# A nanobody on the helices of a DUF2294 protein

The target was a DUF2294 family protein from a Solirubrobacterales bacterium: MRVQPDPESGFSPGSHDTRGHSSSPLLEISNATVRLYKAAFGRGPTHARARFAGPDTLVVLLQDTLTVSERRLVEVGEHERLRAHRLLLHQTVETEIRAIIEQTLGRSITSLICGLDPQRDIAVEVAVLAPATHAEPEVLTPQQAGPPQG

The starting binder was this nanobody: EVQLQASGGGFVQPGGSLRLSCAASGYTISTRMMGWFRQAPGKEREFVSAIKGRDGSTTYYADSVKGRFTISRDNSKNTVYLQMNSLRAEDTATYYCAPVYGELFFRNAEIIGYWGQGTQVTVSS

Predicted complex (target, then binder):
Amino acid sequence: MRVQPDPESGFSPGSHDTRGHSSSPLLEISNATVRLYKAAFGRGPTHARARFAGPDTLVVLLQDTLTVSERRLVEVGEHERLRAHRLLLHQTVETEIRAIIEQTLGRSITSLICGLDPQRDIAVEVAVLAPATHAEPEVLTPQQAGPPQG
Amino acid sequence: EVQLQASGGGFVQPGGSLRLSCAASGYTISTRMMGWFRQAPGKEREFVSAIKGRDGSTTYYADSVKGRFTISRDNSKNTVYLQMNSLRAEDTATYYCAPVYGELFFRNAEIIGYWGQGTQVTVSS
Repeated sequence: MRVQPDPESGFSPGSHDTRGHSSSPLLEISNATVRLYKAAFGRGPTHARARFAGPDTLVVLLQDTLTVSERRLVEVGEHERLRAHRLLLHQTVETEIRAIIEQTLGRSITSLICGLDPQRDIAVEVAVLAPATHAEPEVLTPQQAGPPQG
Repeated sequence: EVQLQASGGGFVQPGGSLRLSCAASGYTISTRMMGWFRQAPGKEREFVSAIKGRDGSTTYYADSVKGRFTISRDNSKNTVYLQMNSLRAEDTATYYCAPVYGELFFRNAEIIGYWGQGTQVTVSS
């Protein structure tokens, strides 16, 4: 029985959640990525969406990521230097980006690709994942707690 | 829906001890980096402790709790613990657990986007 309709997985940063919190894995990824961008680059995107593109590719699309000073660089034609600087900064937090995706999905990333369109202010993280398999559960001992659940 | 539940709080005299638990249903926490945070009335949430690695080999503590608090995990129970000894009045707070994805997340609690119910710890003479 559903008591109330759920919101979709896309999520703006800083939204107030009045029901404690839920997260789908995709919502967890997009929210954590937004907050990492704020910590790493000084400002979080105002829109973020994480979606699979087929079974083994995850795309995190982020909009409105640039600070005021970065937008001024774009306005004066320095957008390619800005893109290069953002790529360098991205390297400093790549471990955290991988952890967000891998810990949330329980899958390994084989390749992580980032991009920025500074003129339109769109950033992207593309994670190519190891193929999903029916992995045997880790050695856990639920038998001490009684029969397995359903 | 995933819920992280902190429990084990209570009323205790200064110098006493409590053990907090962080457990989840529908959400494996055994391979995740997990953190404990607290919020006293009228104050911001602050970092307390974090644990990294399946074996719990890497742990982090706020300076105010070092030597008194010990974080640990039991992966067979999908649970993280915070043993709090030598409790002081200033440890009075609501305690929360949350997944973290690196030091930026636990050193700056505002980055963490959601918080479960938490468990109240009250230390009073």

The site lay mainly on two helical stretches of the target, around E28 to A39 and E96 to T104. In the binder, numbered sequentially rather than by an antibody scheme, R32 of CDR1 and Y101 of CDR3 each reached both stretches. CDR3 also laid F105, I111 and Y114 against the target.

Every structure here was predicted, and every gain or loss in binding came from a computational model's assessment, not from measurement. Each variant was made from, and compared with, the best design so far, which we will call the reference.

## Where CDR3 and CDR1 met the helices

We begin in CDR3 with F105W, which was predicted to be deleterious. The phenylalanine had rested on the target's hydrophobic L36 and I100. With tryptophan, the nanobody sat differently, and the larger ring found no lasting contact.

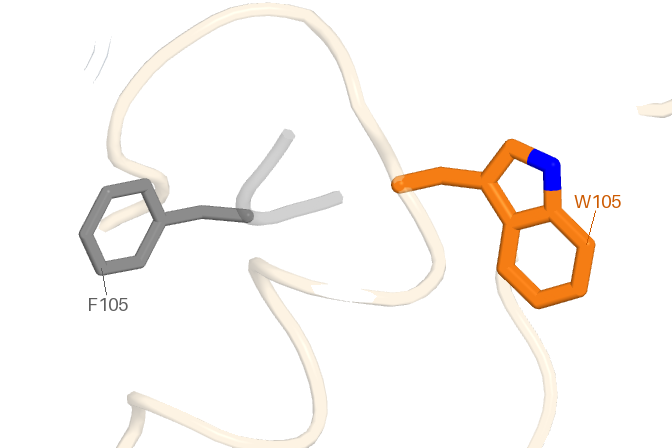
F105W, with the old binder overlaid on the new pose: old side chain gray, new one orange, and no target residue (blue in other close-ups) near enough to draw. Throughout, dashed lines are the polar contacts of just the one model drawn; the text goes by what most predictions agree on, which may be fewer bonds.

Combining T31R in CDR1 with F105I made the nanobody less likely to bind, by the model. T31 had only grazed the target's Q103, and in a new pose the arginine lay against the target's G106. Meanwhile, isoleucine kept none of the phenylalanine's packing. That loss may have outweighed the new contact, but the changes were not separated.

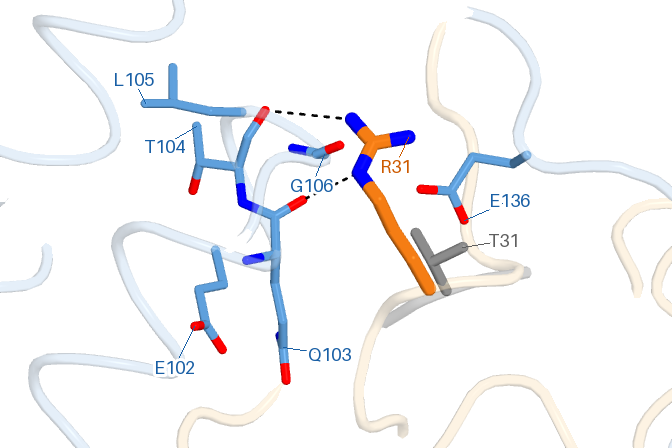
T31R beside target residues E102 to G106, with the old binder overlaid on the new pose.

Y101I, in CDR3, was expected to hurt badly. The tyrosine had hydrogen-bonded to the target's E28 while nestling against its A32, A99, I100 and Q103. With isoleucine, the model could not place the binder reliably. A short, branched hydrocarbon presumably could supply neither the ring's reach nor its hydroxyl.

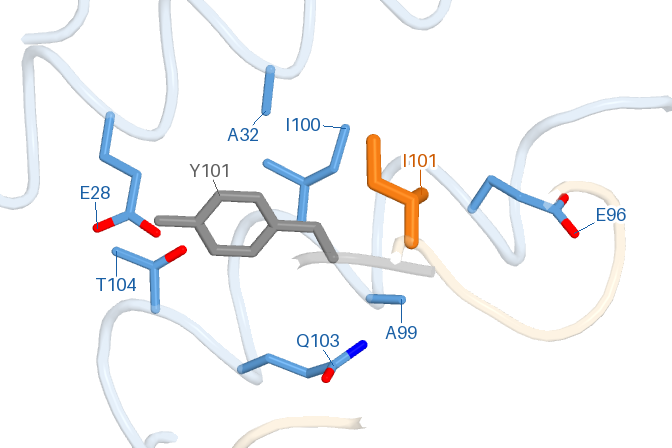
Y101I among target residues E28, A32, A99, I100 and Q103.

## Along the edges of CDR3

E110Y was predicted to be strongly deleterious. The binder's glutamate had only brushed the target's R35, yet the variant had no dependable pose. Perhaps a negative charge near that arginine mattered, or the ring was hard to accommodate; so slight a contact did not settle it.

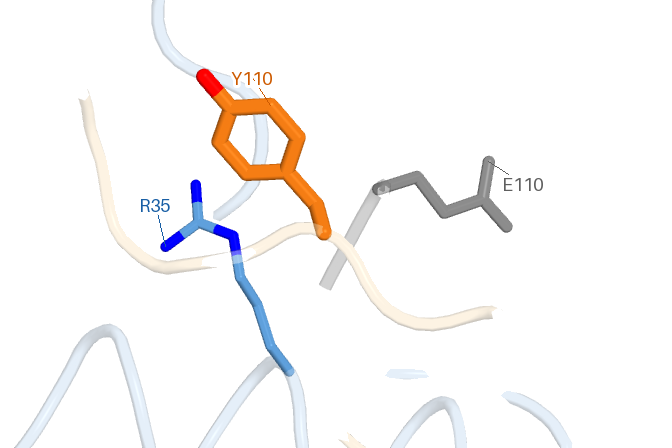
E110Y near the target's R35, with the variant overlaid on the earlier pose.

The pair Y27F in CDR1 and G113F in CDR3 was expected to hurt. Position 27 had no persistent contact with either ring. G113 had been at the fringe of the target's R35, and its replacement leaned on the target's N31 as the binder shifted. Added packing, then, did not guarantee a better design.

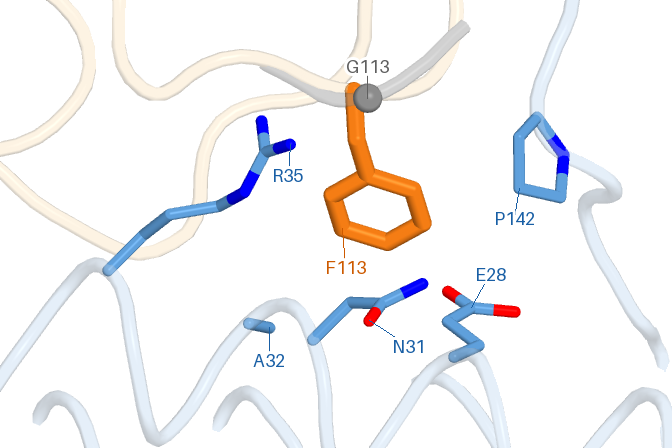
G113F with target residues E28, N31, A32 and R35, the old binder overlaid on the new pose.

With G102L, binding became far less likely, by the model. This glycine, next to the binder's Y101, had made a glancing contact with the target's E96, and leucine left no convincing complex. The loop may have needed glycine's small size or its unusual backbone freedom.

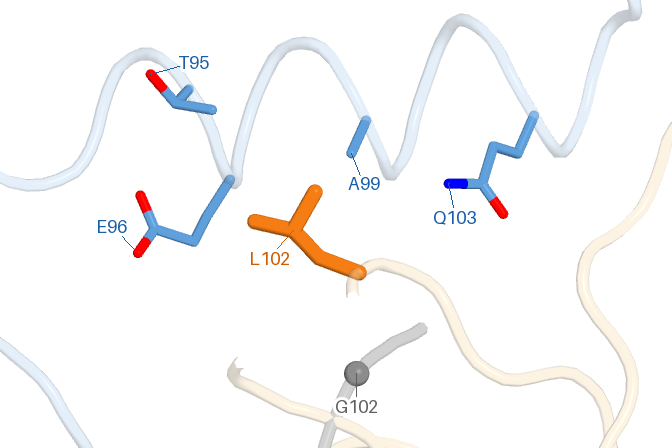
G102L beside target residues T95, E96, A99 and Q103.

## Across the face between the target's E28 and I100

Y27F together with F105K was predicted to be highly deleterious. No reliable pose emerged. Since Y27 had held no steady contact, the likelier cause was putting a charged lysine where a ring had covered the target's L36 and I100, although neither change was tested alone.

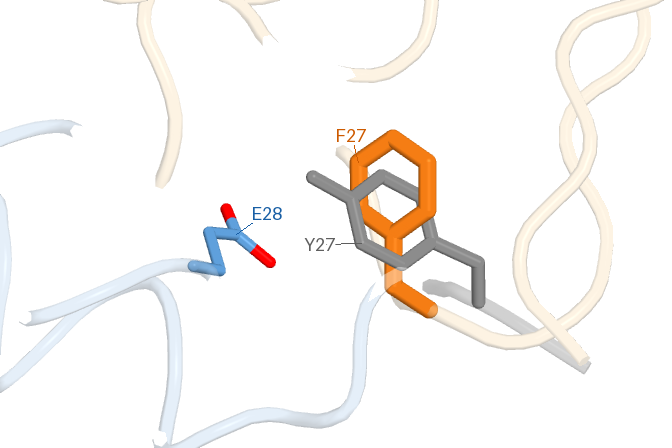
Y27F near the target's E28, with the variant overlaid on the earlier pose.

R32Y with I111V was expected to hurt greatly. The binder's R32 had formed a salt bridge with the target's E28, and had both lain against its Q103 and hydrogen-bonded to that residue's backbone. I111 had rested on the target's R35 and A39. One change removed a charge and the other shortened a packing side chain, so either could explain why the placement became uncertain.

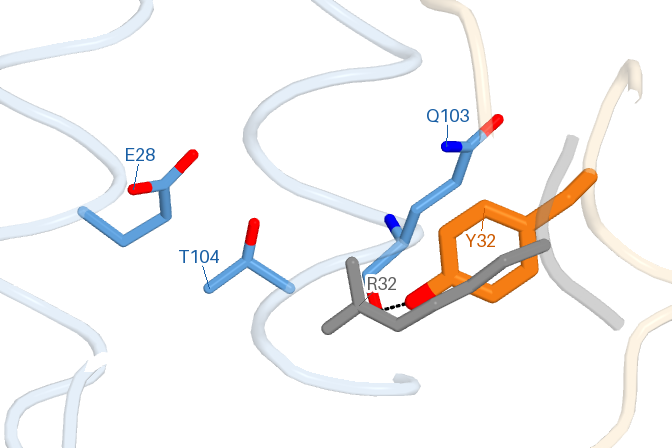
R32Y with target residues E28, Q103 and T104.

Y101L left the nanobody much less likely to bind, by the model. As with isoleucine, no trustworthy pose remained. Moving the branch point did not replace the tyrosine's bond to the target's E28 or its broad packing, suggesting that hydrophobicity alone was not enough here.

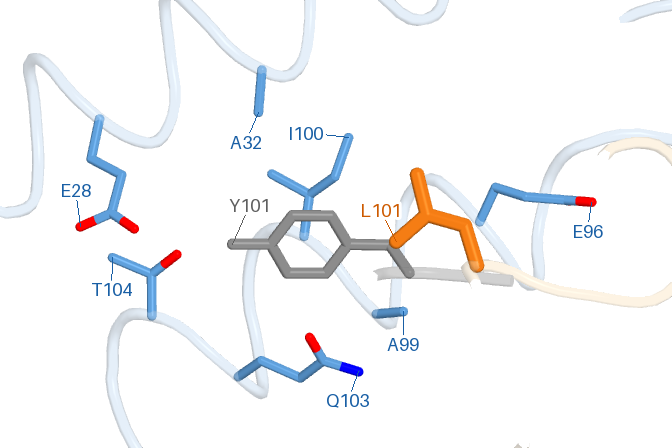
Y101L among target residues E28, A32, A99, I100 and Q103.

For G102R with L104H, both in CDR3, the prediction was strongly deleterious. G102 had lightly touched the target's E96, and L104 the target's L36 and V93. An arginine near a glutamate might look attractive, but the model found no clear arrangement. That fitted a need for glycine at 102, though the more polar histidine could also have contributed.

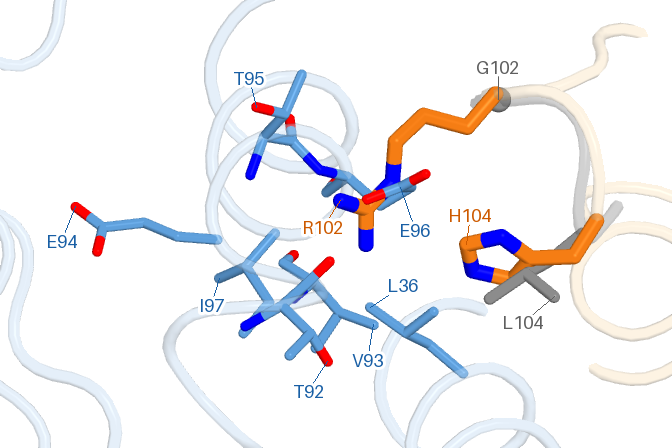
G102R and L104H near target residues L36, V93 and E96, with the variant overlaid on the earlier pose.

R32S in CDR1 plus P99S in CDR3 was expected to hurt severely. Serine had neither the length nor the charge for arginine's salt bridge to the target's E28. The proline had scarcely reached that same glutamate, but may have stiffened the base of CDR3. Without the two, the binder had no well-defined position.

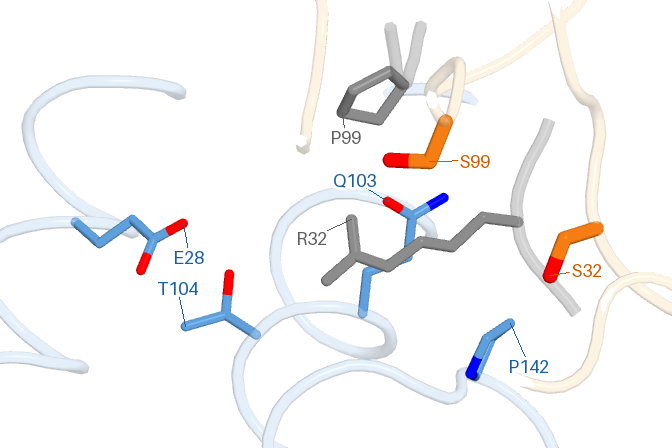
R32S and P99S with target residues E28, Q103, T104 and P142.

Pairing R32S with F105L also made binding far less likely, by the model. This variant gave up both the salt-bridging arginine and the ring on the target's L36 and I100, and its pose was unresolved. Each replacement of R32 had fared badly, but always alongside another change.

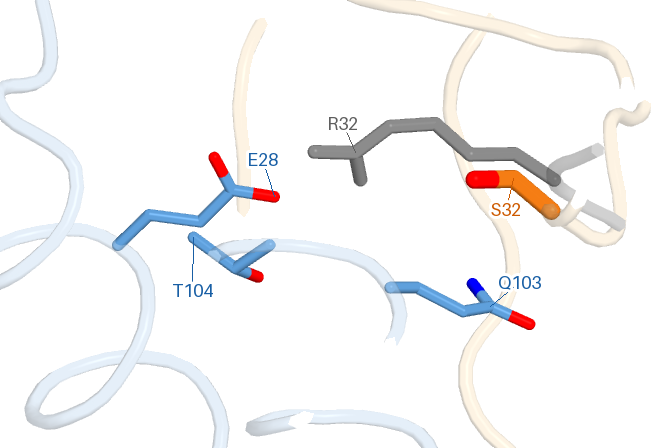
R32S near target residues E28, Q103 and T104, with the variant overlaid on the earlier pose.

## The hydrophobic side chains of CDR3

I111L was predicted to be beneficial. Leucine lay against the target's R35 and A39, just as isoleucine had, while the binder shifted. The unchanged partners did not explain the gain; possibly branching farther from the backbone let the loop settle more comfortably on the helix. This variant became the reference.

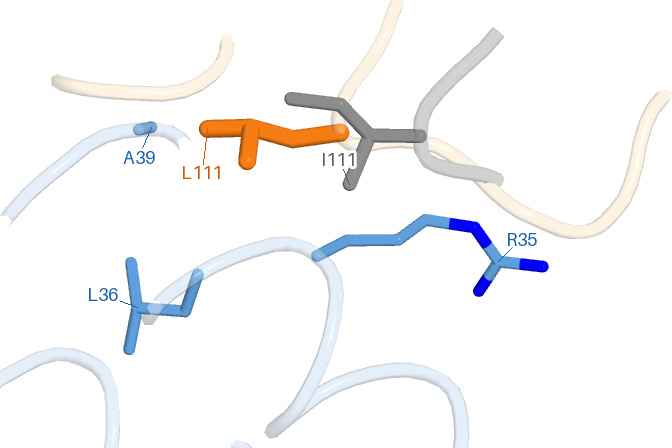
I111L beside target residues R35, L36 and A39.

On that background, G56P in CDR2 with F105W was expected to help. In the reference, F105 merely skimmed the target's E96, whereas tryptophan packed against both E96 and I100. The pose moved again, and the binder's Y101 gained a backbone hydrogen bond to the target's Q103. Position 56 made no stable contact before or after.

Recall that F105W alone had been predicted to hurt the starting design. The shift that came with L111 may have made room for the larger ring, or proline may have helped indirectly by restraining CDR2. Neither change could take sole credit, and both were carried into the new reference.

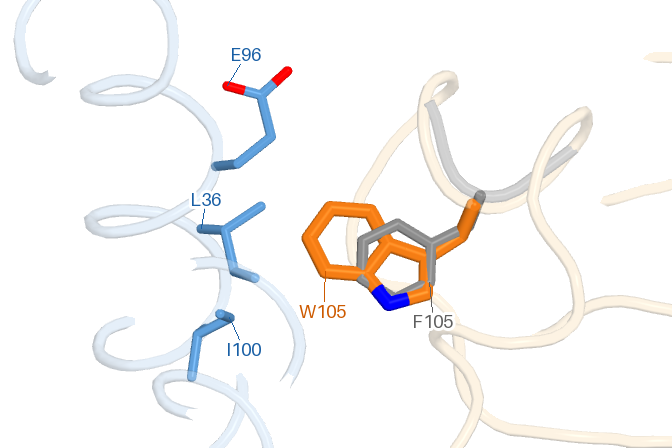
F105W with target residues L36, E96 and I100, the old binder overlaid on the new pose.

## Around the target's Q103 and R35

M33I, in CDR1, was predicted to be sharply deleterious. Isoleucine kept the methionine's backbone hydrogen bond to the target's Q103 and even added packing there. But the binder shifted, its T31 came off the target's G106, and its Y101 lost the backbone bond to Q103. The local gain apparently cost more elsewhere.

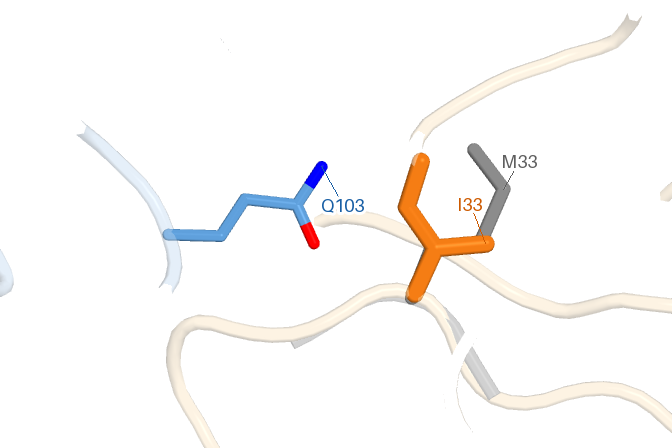
M33I beside the target's Q103, with the old binder overlaid on the new pose.

A109P, in CDR3, came out as roughly neutral in the prediction. Neither alanine nor proline held on to the target, which may be why the change was tolerated despite some movement of the pose. It was not kept.

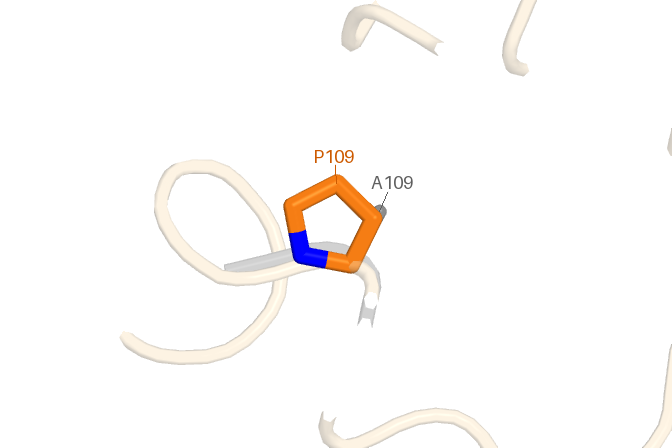
A109P, with no target residue near enough to draw.

T31H with Y101S was expected to do a great deal of harm. In the reference, T31 hydrogen-bonded to the backbone of the target's Q103 and sat against its G106, while Y101 linked the target's E28 to its A99, I100 and Q103. The variant could not be placed with confidence. Serine was probably too small to span that gap, and histidine may have added to the damage.

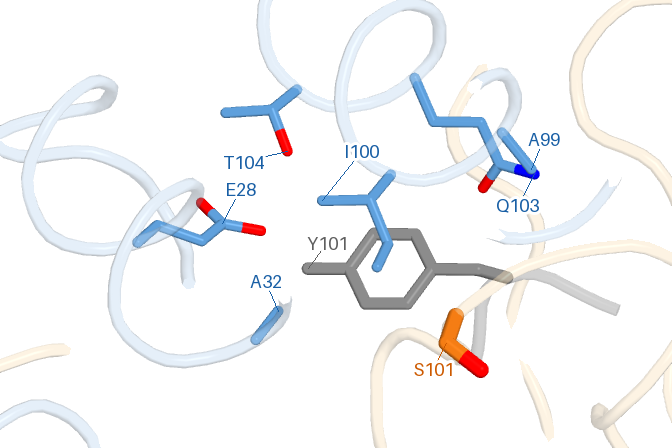
Y101S among target residues E28, A99, I100 and Q103, with the variant overlaid on the earlier pose.

Y101I combined with L111Q was much less likely to bind, by the model. It removed the bridging tyrosine and put a polar amide where leucine had rested on the target's R35, leaving no credible pose. Y101I alone had done as much earlier, so the glutamine's share was unknown.

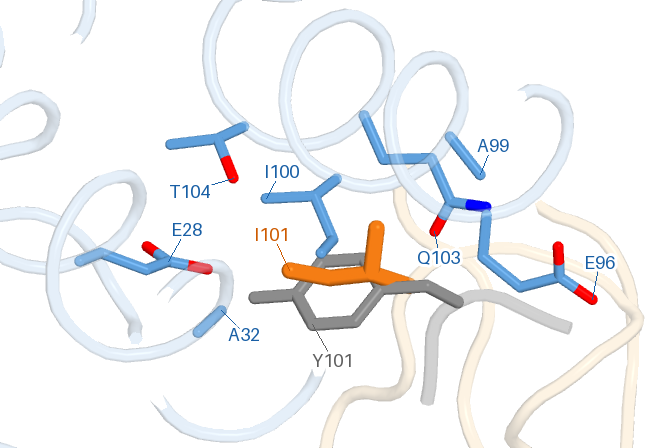
Y101I near target residues E28, A99, I100 and Q103, with the variant overlaid on the earlier pose.

## The whole interface

The best design carried G56P, F105W and I111L. It had a confidently predicted interface and was far more likely to bind than the starting nanobody, by the model.

Its sequence was: EVQLQASGGGFVQPGGSLRLSCAASGYTISTRMMGWFRQAPGKEREFVSAIKGRDPSTTYYADSVKGRFTISRDNSKNTVYLQMNSLRAEDTATYYCAPVYGELWFRNAELIGYWGQGTQVTVSS

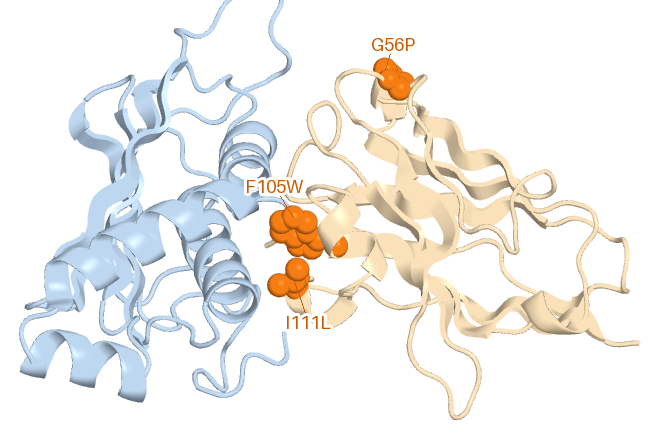
The final complex, with the target pale blue, the binder pale orange and the side chains changed from the start as orange spheres.

So what did this target want? Most clearly, the predictions favored tyrosine at binder position 101, hydrogen-bonding to the target's E28 and packing across its A99, I100 and Q103. They also appeared to favor arginine at 32, paired with the same glutamate. Around those, the binder's T31 and M33 hydrogen-bonded to the target's Q103, and its R54 to the backbone of the target's G106.

For packing, the model preferred leucine to isoleucine at 111, against the target's R35. The binder's L104 lay on the target's E96, and W105 on its E96 and I100, though that tryptophan was favored only in the company of L111 and P56.

The predictions argued against aliphatic replacements for the binder's Y101, bulk at G102, tyrosine in place of E110 and isoleucine in place of M33. They also favored judging any new contact by what happened to the rest of the interface, since several variants gained one and were still expected to hurt.